Scientist: The target is the 50S ribosomal protein L7Ae from Acidaminococcus, possibly just one domain of it. The site spans strands and their neighboring loops and helices, and the binder is a nanobody, numbered sequentially rather than by an antibody scheme.

Target: MKTDEQLYFALGLAQKAGKTASGDMAVSEALKKGMGCYAVLAEDAAPRTVEKVVALCKETHVPFTKRLTAARLGQALGKAPRAAVVLLDKNFMKMMI

Starting nanobody: QVQLVESGGGLVQAGDSLRLSCAASGRTSIIHLMAWFRQAPGKEREFVAAIILKPEFTYYADSVRGRFTISKDNAKNTVNLRMNSLKSEDTAIYYCAAMEDHDLDDLEKEEFFDYWGQGTQVTVSS

Structure prediction before any mutation:
């Protein structure tokens, strides 16, 4: 597994490439449309939020990890704290796993 | 419910290549990830490589990265491990394993794999 610092950097690159979805509606929409290839859930996300996103990942066959705080995920994307981020391009998974 | 059968093990010389195969049967549609583990004499079983079946993605232990290749053959419902540049340290029983879970934080942890083969011996002589 890559380090949390490598994950943070790779998320920033994916965001610059326009290959992320974050925020409740955007995450759900990306997964349901079959656009997601990998999901990063914040380690400190509320249990109900984690349960919802994990269920959706399982239904749509998207692998996931629980790493970084919501504050750090948001910071990597240049946004407010994020409970989850979905990657839209498999090439960025290689930088994160 | 899922059966895994390894094949392709044997005795080879250091520097040789070997190809292991893992045939899956039964309720294979519930499998999300397949992996190879190995156990050398007197050591704990250790992770070698994994393949996420959808989306297809491969992951390797540092000790084998660049030498081993994991792949799937959808037509035969098999996962293969191509082992190049074999070393005496690669001598072990190699186990195929499968996991239903999608949480990649568990992919190197043998306790989260639901199904296991019986193993195939690989012996690398110098």
């Amino acid at each position: 597994m890559k380090t949390d610092e490598q994950l943070y950097f790779a998320l920033g690159l994916a965001q610059k490439a326009g290959k992320t979805a974050s925020g409740d509606m955007a995450v759900s929409e990306a997964l349901k449309k079959g656009m997601g290839c990998y999901a990063v859930l914040a380690e400190d996300a509320a249990p109900r939020t984690v349960e919802k996103v994990v269920a959706l990942c399982k239904e749509t066959h998207v692998p996931f990890t629980k790493r970084l705080t919501a504050a750090r995920l948001g910071q990597a994307l240049g946004k407010a704290p994020r409970a989850a981020v979905v990657l839209l391009d498999k090439n960025f998974m290689k930088m994160m796993i | 419910q899922v059966q895994l059968v390894e094949s392709g093990g044997g005795l080879v010389q250091a520097g040789d290549s070997l190809r292991l195969s893992c045939a899956a049967s039964g309720r294979t549609s519930i499998i999300h990830l397949m992996a190879w583990f190995r156990q050398a004499p007197g050591k704990e079983r250790e992770f070698v490589a994994a393949i996420i079946l959808k989306p297809e993605f491969t992951y390797y232990a540092d000790s084998v990265r660049g030498r081993f290749t994991i792949s799937k053959d959808n037509a035969k419902n098999t996962v293969n491990l191509r082992m190049n540049s074999l070393k005496s340290e690669d001598t072990a029983i190699y186990y195929c394993a499968a996991m239903e879970d999608h949480d990649l934080d568990d992919l190197e942890k043998e306790e989260f794999f639901d199904y296991w083969g019986q193993g195939t011996q690989v012996t690398v002589s110098s």

Colleague: The structures and binding effects are all computed estimates, with no experimental test behind them. The starting nanobody, our current lead, has no reliable placement on the target.

Scientist: What does D103T/L104F, in the binder's CDR3, do in the first round?

Colleague: It is computed to be unfavorable. The pair removes a negative charge and adds an aromatic ring, but neither version docks convincingly, so contacts can't explain the result.

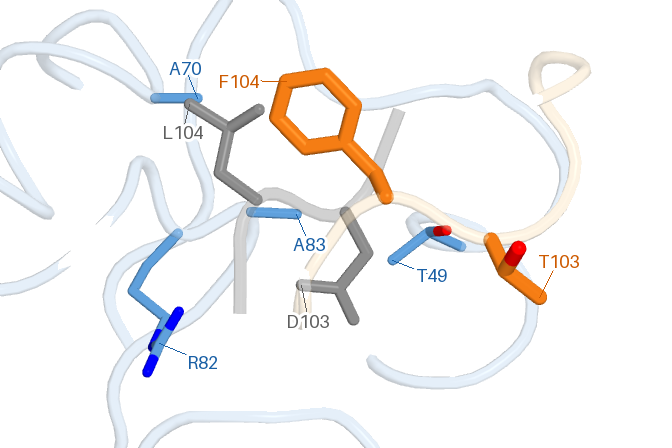
D103T/L104F near target Thr49, Ala70, Arg82 and Ala83, with the old binder overlaid on the new pose, old side chains gray, new ones orange and target residues blue. In every panel, a dashed line is a polar contact in that particular model; some don't hold up in repeat predictions, and the text doesn't count them.

Scientist: And L107E, further along that loop?

Colleague: That too is computed to be unfavorable. A hydrophobic side chain becomes acidic, and the binder's position remains too uncertain to say what either would touch.

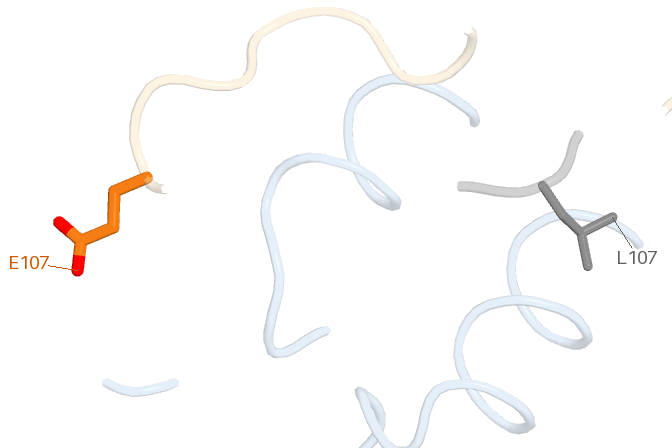
L107E, with the old binder overlaid on the new pose and no target residue close enough to draw.

Scientist: How about P55L/D105Y, which changes both CDR2 and CDR3?

Colleague: The computed effect is unfavorable, so the starting design stays. Leucine replaces a rigid proline and tyrosine a small acid, adding nonpolar surface without producing a trustworthy pose.

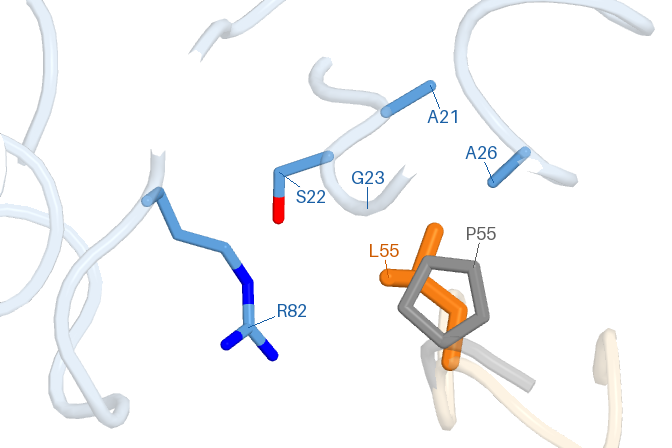
P55L near target Ala21, Ser22, Gly23, Ala26 and Arg82, with the old binder overlaid on the new pose.

Scientist: What about P55F/D105S at the same positions?

Colleague: This pair is computed to be favorable and becomes the current lead. A credible pose emerges, with binder Phe55 against target Cys37, Pro63, Lys90 and Met93. Binder Ser105 hydrogen-bonds to target Thr65 and the backbone of Lys66. The ring plausibly suits that largely nonpolar patch and the small hydroxyl its polar partners, though neither mutation can be credited alone.

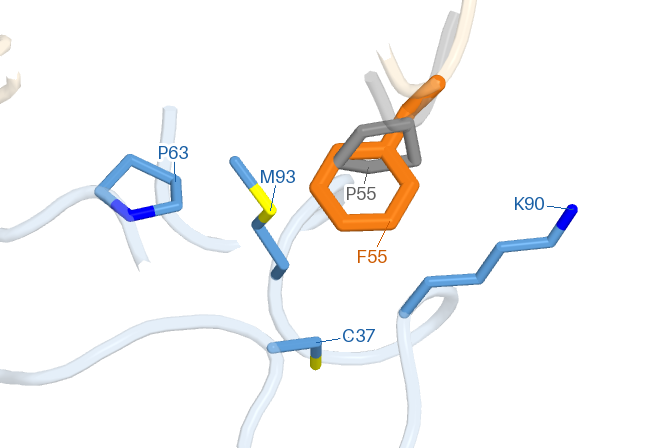
P55F with target Cys37, Pro63, Lys90 and Met93, the old binder overlaid on the new pose.

Scientist: What happens when E108P is added in CDR3?

Colleague: It is computed to be unfavorable and is dropped. Binder Glu108 only grazes target Met1, and proline makes no lasting contact. So faint a contact explains little; proline may instead constrain the loop awkwardly.

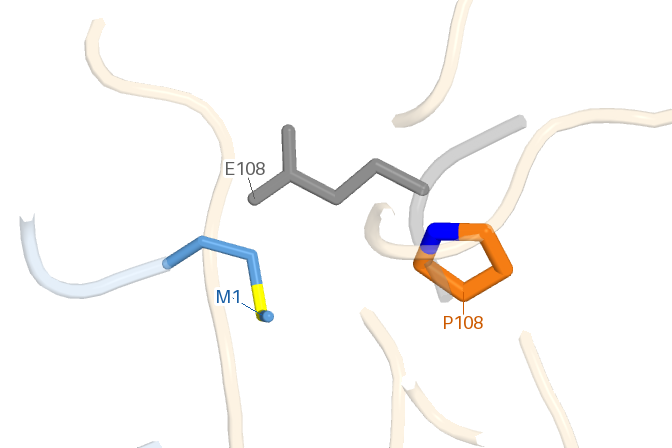
E108P beside target Met1.

Scientist: And shortening the binder's Leu104, with L104V?

Colleague: That is computed to be strongly favorable, and it joins the current lead. Leucine rests on target Pro63, whereas valine meets target Tyr38 and Ile97. Both form a backbone-to-backbone hydrogen bond with target Phe64. Valine branches at its beta carbon and tends to favor an extended backbone, which may suit this pairing with a target strand.

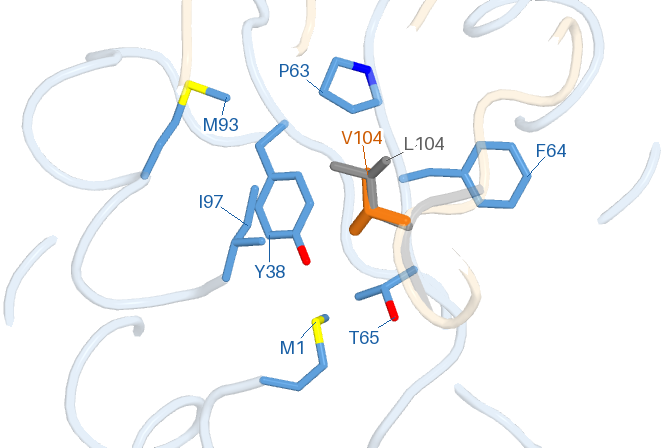
L104V among target Tyr38, Pro63, Phe64 and Ile97.

Scientist: Next door, how does D103N fare?

Colleague: It is computed to be about neutral, so the current lead keeps Asp103. Both side chains lie against target Phe64. They are similar in shape and both polar, which suggests the negative charge itself is dispensable.

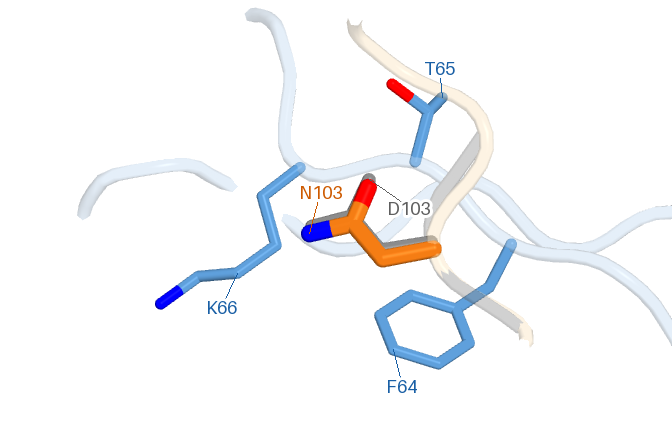
D103N with target Phe64, Thr65 and Lys66.

Scientist: Back in CDR2, what does F57L do?

Colleague: The mutation is computed to be strongly unfavorable. Binder Phe57 spans target Met93, Lys94 and Ile97, while leucine keeps the helix residues but loses Ile97. Being hydrophobic seems insufficient here, and the ring's broad face probably matters.

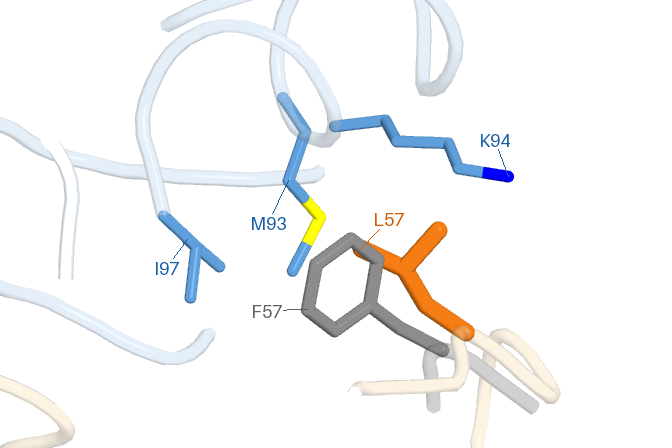
F57L with target Met93, Lys94 and Ile97.

Scientist: What comes of the round with F55Y/V104L?

Colleague: Its computed effect is highly unfavorable. Binder Tyr55 hydrogen-bonds to the backbone of target Cys37 and still touches Pro63 and Met93, while binder Leu104 trades target Tyr38 and Ile97 for Pro63. Binder Ile52 and Lys54 lose their contacts. Gains elsewhere, including a salt bridge from binder Asp101 to target Lys58, don't compensate. Undoing the valine probably contributes, but this round can't apportion the loss.

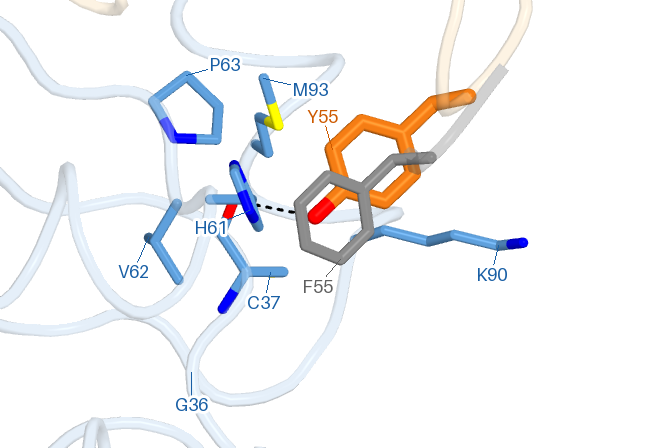
F55Y with target Cys37, Pro63, Lys90 and Met93.

Scientist: And methionine in CDR2, with F57M?

Colleague: It is computed to be markedly unfavorable. Binder Met57 touches target Lys90, Met93 and Lys94 but misses Ile97. Binder Ile52 also leaves target Pro63, and binder Tyr59 leaves target Met1. A flexible chain may fail to seat CDR2 as the flat ring does.

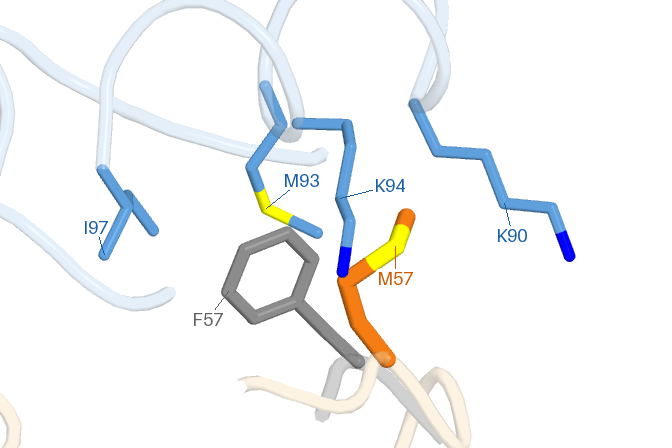
F57M with target Lys90, Met93, Lys94 and Ile97.

Scientist: What about H32L/F57L, which brings in CDR1?

Colleague: Together they are computed to be strongly unfavorable. Binder Leu32 touches target Pro63 just as histidine does, and binder Leu57 again falls short of target Ile97. Binder Ile52 loses target Pro63, and binder Tyr59 loses its hydrogen bond to target Met1. F57L is costly by itself, and H32L doesn't rescue it.

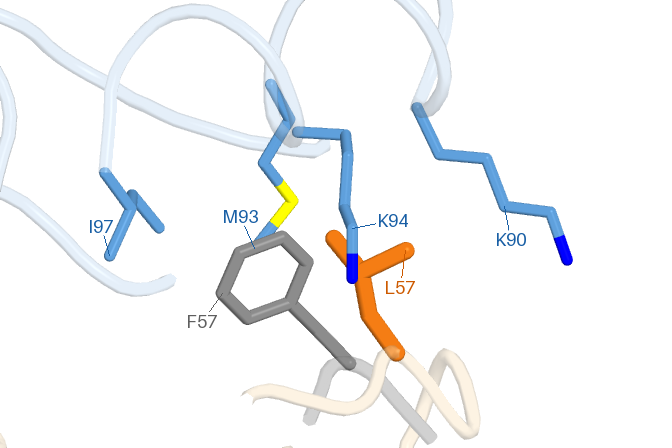
F57L with target Lys90, Met93, Lys94 and Ile97.

Scientist: How does F55Y do on its own?

Colleague: Alone, it is computed to be highly unfavorable. Tyrosine keeps the ring's contacts with target Cys37, Pro63 and Met93 and adds a hydrogen bond to the Cys37 backbone. Yet binder Ile52 loses target Pro63, binder Lys54 its bond to target Thr60, and binder Phe57 its contact with target Ile97. Accommodating the hydroxyl appears to shift the loop, costing more than the new bond returns.

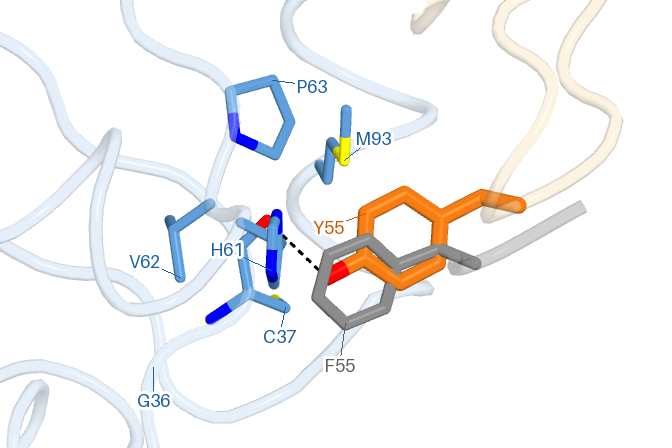
F55Y with target Gly36, Cys37, Pro63 and Met93.

Scientist: And the combination Y59S/V104L?

Colleague: That is computed to be very unfavorable. Binder Tyr59 lies against target Met1 and Ile97 and hydrogen-bonds to the Met1 backbone, whereas serine hardly reaches Met1. Binder Leu104 again exchanges target Tyr38 and Ile97 for Pro63. Other contacts rearrange, with binder Ile52 moving to target Ile97 and binder Lys54 letting go. Losing tyrosine's reach may hurt, but V104L confounds the comparison.

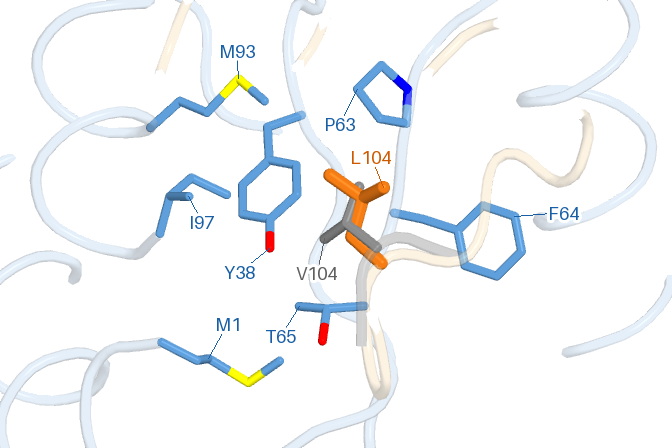
V104L among target Tyr38, Pro63, Phe64 and Ile97.

Scientist: What does a branched side chain do, in F55I?

Colleague: The computed outcome is unfavorable. Binder Ile55 retains target Met93 but gives up Cys37 and Pro63. It is presumably too short to bridge the patch that phenylalanine covers.

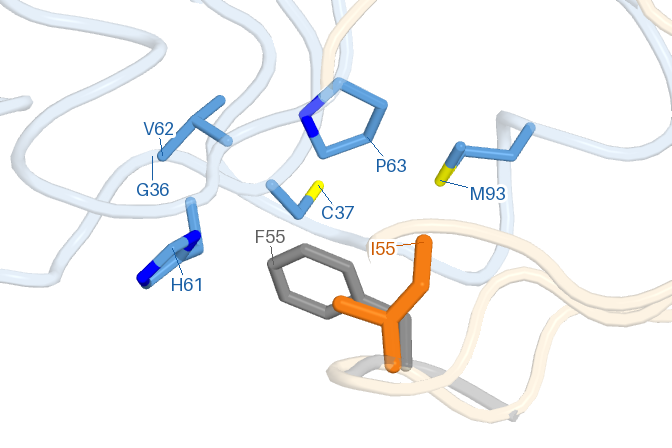
F55I with target Cys37, Pro63 and Met93.

Scientist: Returning to CDR3, what about D103L?

Colleague: It is computed to be strongly unfavorable. Binder Asp103 sits against target Phe64, but with leucine the nanobody can no longer be placed reliably. Since asparagine is tolerated, this position may need a compact polar residue, perhaps to maintain the loop's shape.

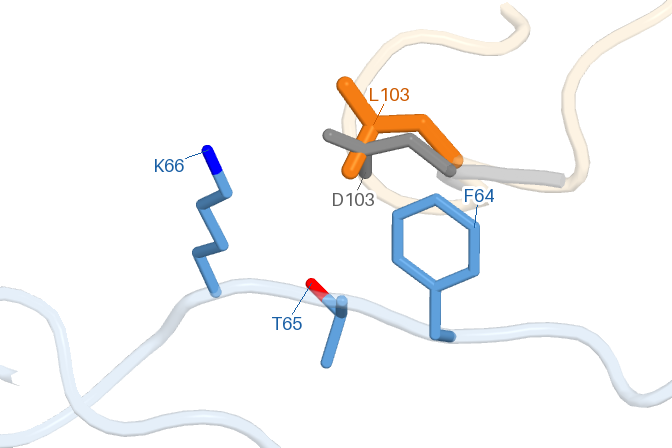
D103L with target Phe64, Thr65 and Lys66.

Scientist: How does F55R/Y59W turn out?

Colleague: The pair is computed to be severely unfavorable, and no dependable pose remains. Arginine would bring charge to the nonpolar patch under binder Phe55, while tryptophan would add bulk near target Met1 and Ile97. Either or both could be responsible.

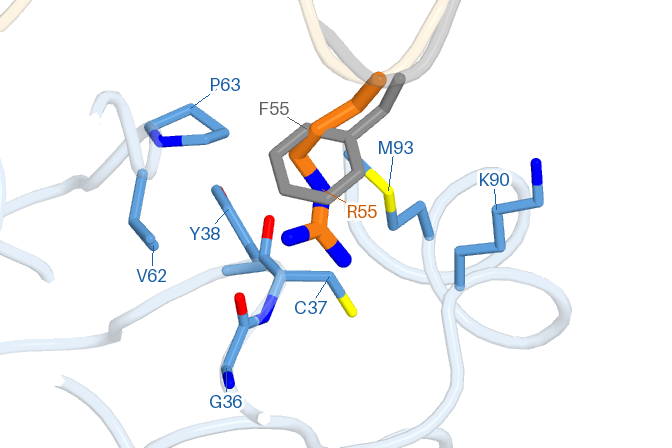
F55R near target Cys37, Pro63, Lys90 and Met93, with the variant overlaid on the earlier design's pose.

Scientist: And the round with H32N/V104I?

Colleague: It is computed to make little difference, so the current lead stands. Binder Asn32 swaps contact with target Pro63 for packing and a hydrogen bond at His61. Binder Ile104 touches target Tyr38, Pro63 and Phe64 and keeps the backbone bond. Binder Asp101 and Asp103 gain contacts, while binder His102 loses its hold on target His61 and Phe64. The result fits a preference for beta branching at 104, although the mutations could be offsetting each other.

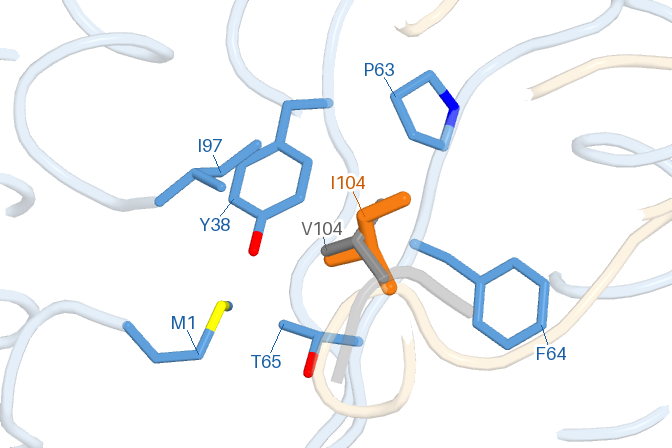
V104I among target Tyr38, Pro63, Phe64 and Ile97.

Scientist: What does K54H do in CDR2?

Colleague: It is computed to be favorable and is carried forward. Binder Lys54 touches target His61 and hydrogen-bonds to the Thr60 backbone. Histidine keeps only the His61 contact, while neighboring binder Phe55 gains target Val62. A compact ring may let the loop settle more snugly, outweighing the lost bond.

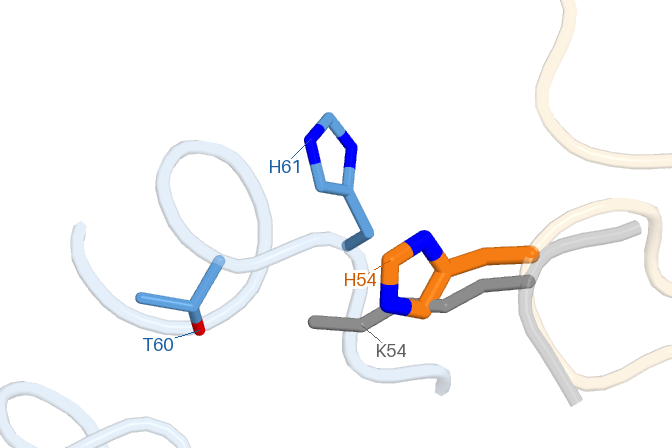
K54H with target Thr60 and His61.

Scientist: Which design comes out best overall?

Colleague: The one carrying K54H/P55F/L104V/D105S. It is computed to be far more favorable than the start, and its interface is predicted with confidence.

Final nanobody: QVQLVESGGGLVQAGDSLRLSCAASGRTSIIHLMAWFRQAPGKEREFVAAIILHFEFTYYADSVRGRFTISKDNAKNTVNLRMNSLKSEDTAIYYCAAMEDHDVSDLEKEEFFDYWGQGTQVTVSS

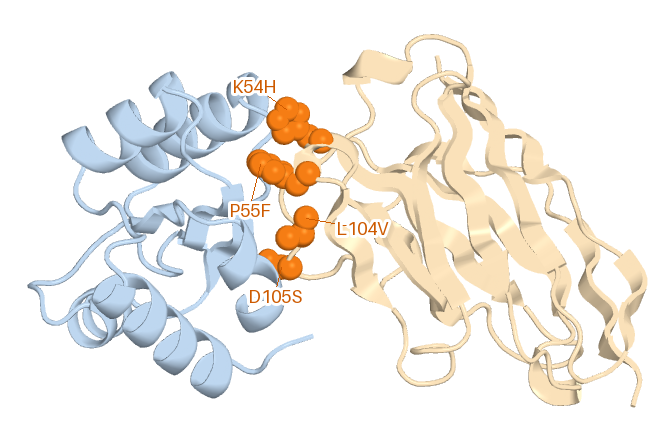
The whole final complex, with the target pale blue, the binder pale orange and side chains that differ from the start as orange spheres.

Scientist: So what does this target want from a binder?

Colleague: The predictions favor aromatic packing from CDR2. Binder Phe55 covers target Cys37, Val62, Pro63 and Lys90 in the final model, and binder Phe57 covers target Met93, Lys94 and Ile97. Histidine is preferred to lysine at binder position 54, against target His61. Binder Tyr59 reaches target Met1 and Ile97, though its contribution is never isolated.

From CDR3, they favor backbone pairing with target Phe64, supplied by binder His102 and Val104. Valine's side chain ends up on target Pro63, alongside binder His32 and Ile52, so its beta-branched shape may matter more than any particular partner. Aspartate or asparagine suits binder position 103, and binder Ser105 offers a hydrogen bond to target Thr65.

In the binder, the predictions argue against tyrosine or isoleucine at 55, leucine or methionine at 57, leucine at 103 or 104, and proline at 108. They also discourage gaining a hydrogen bond at the expense of the surrounding packing.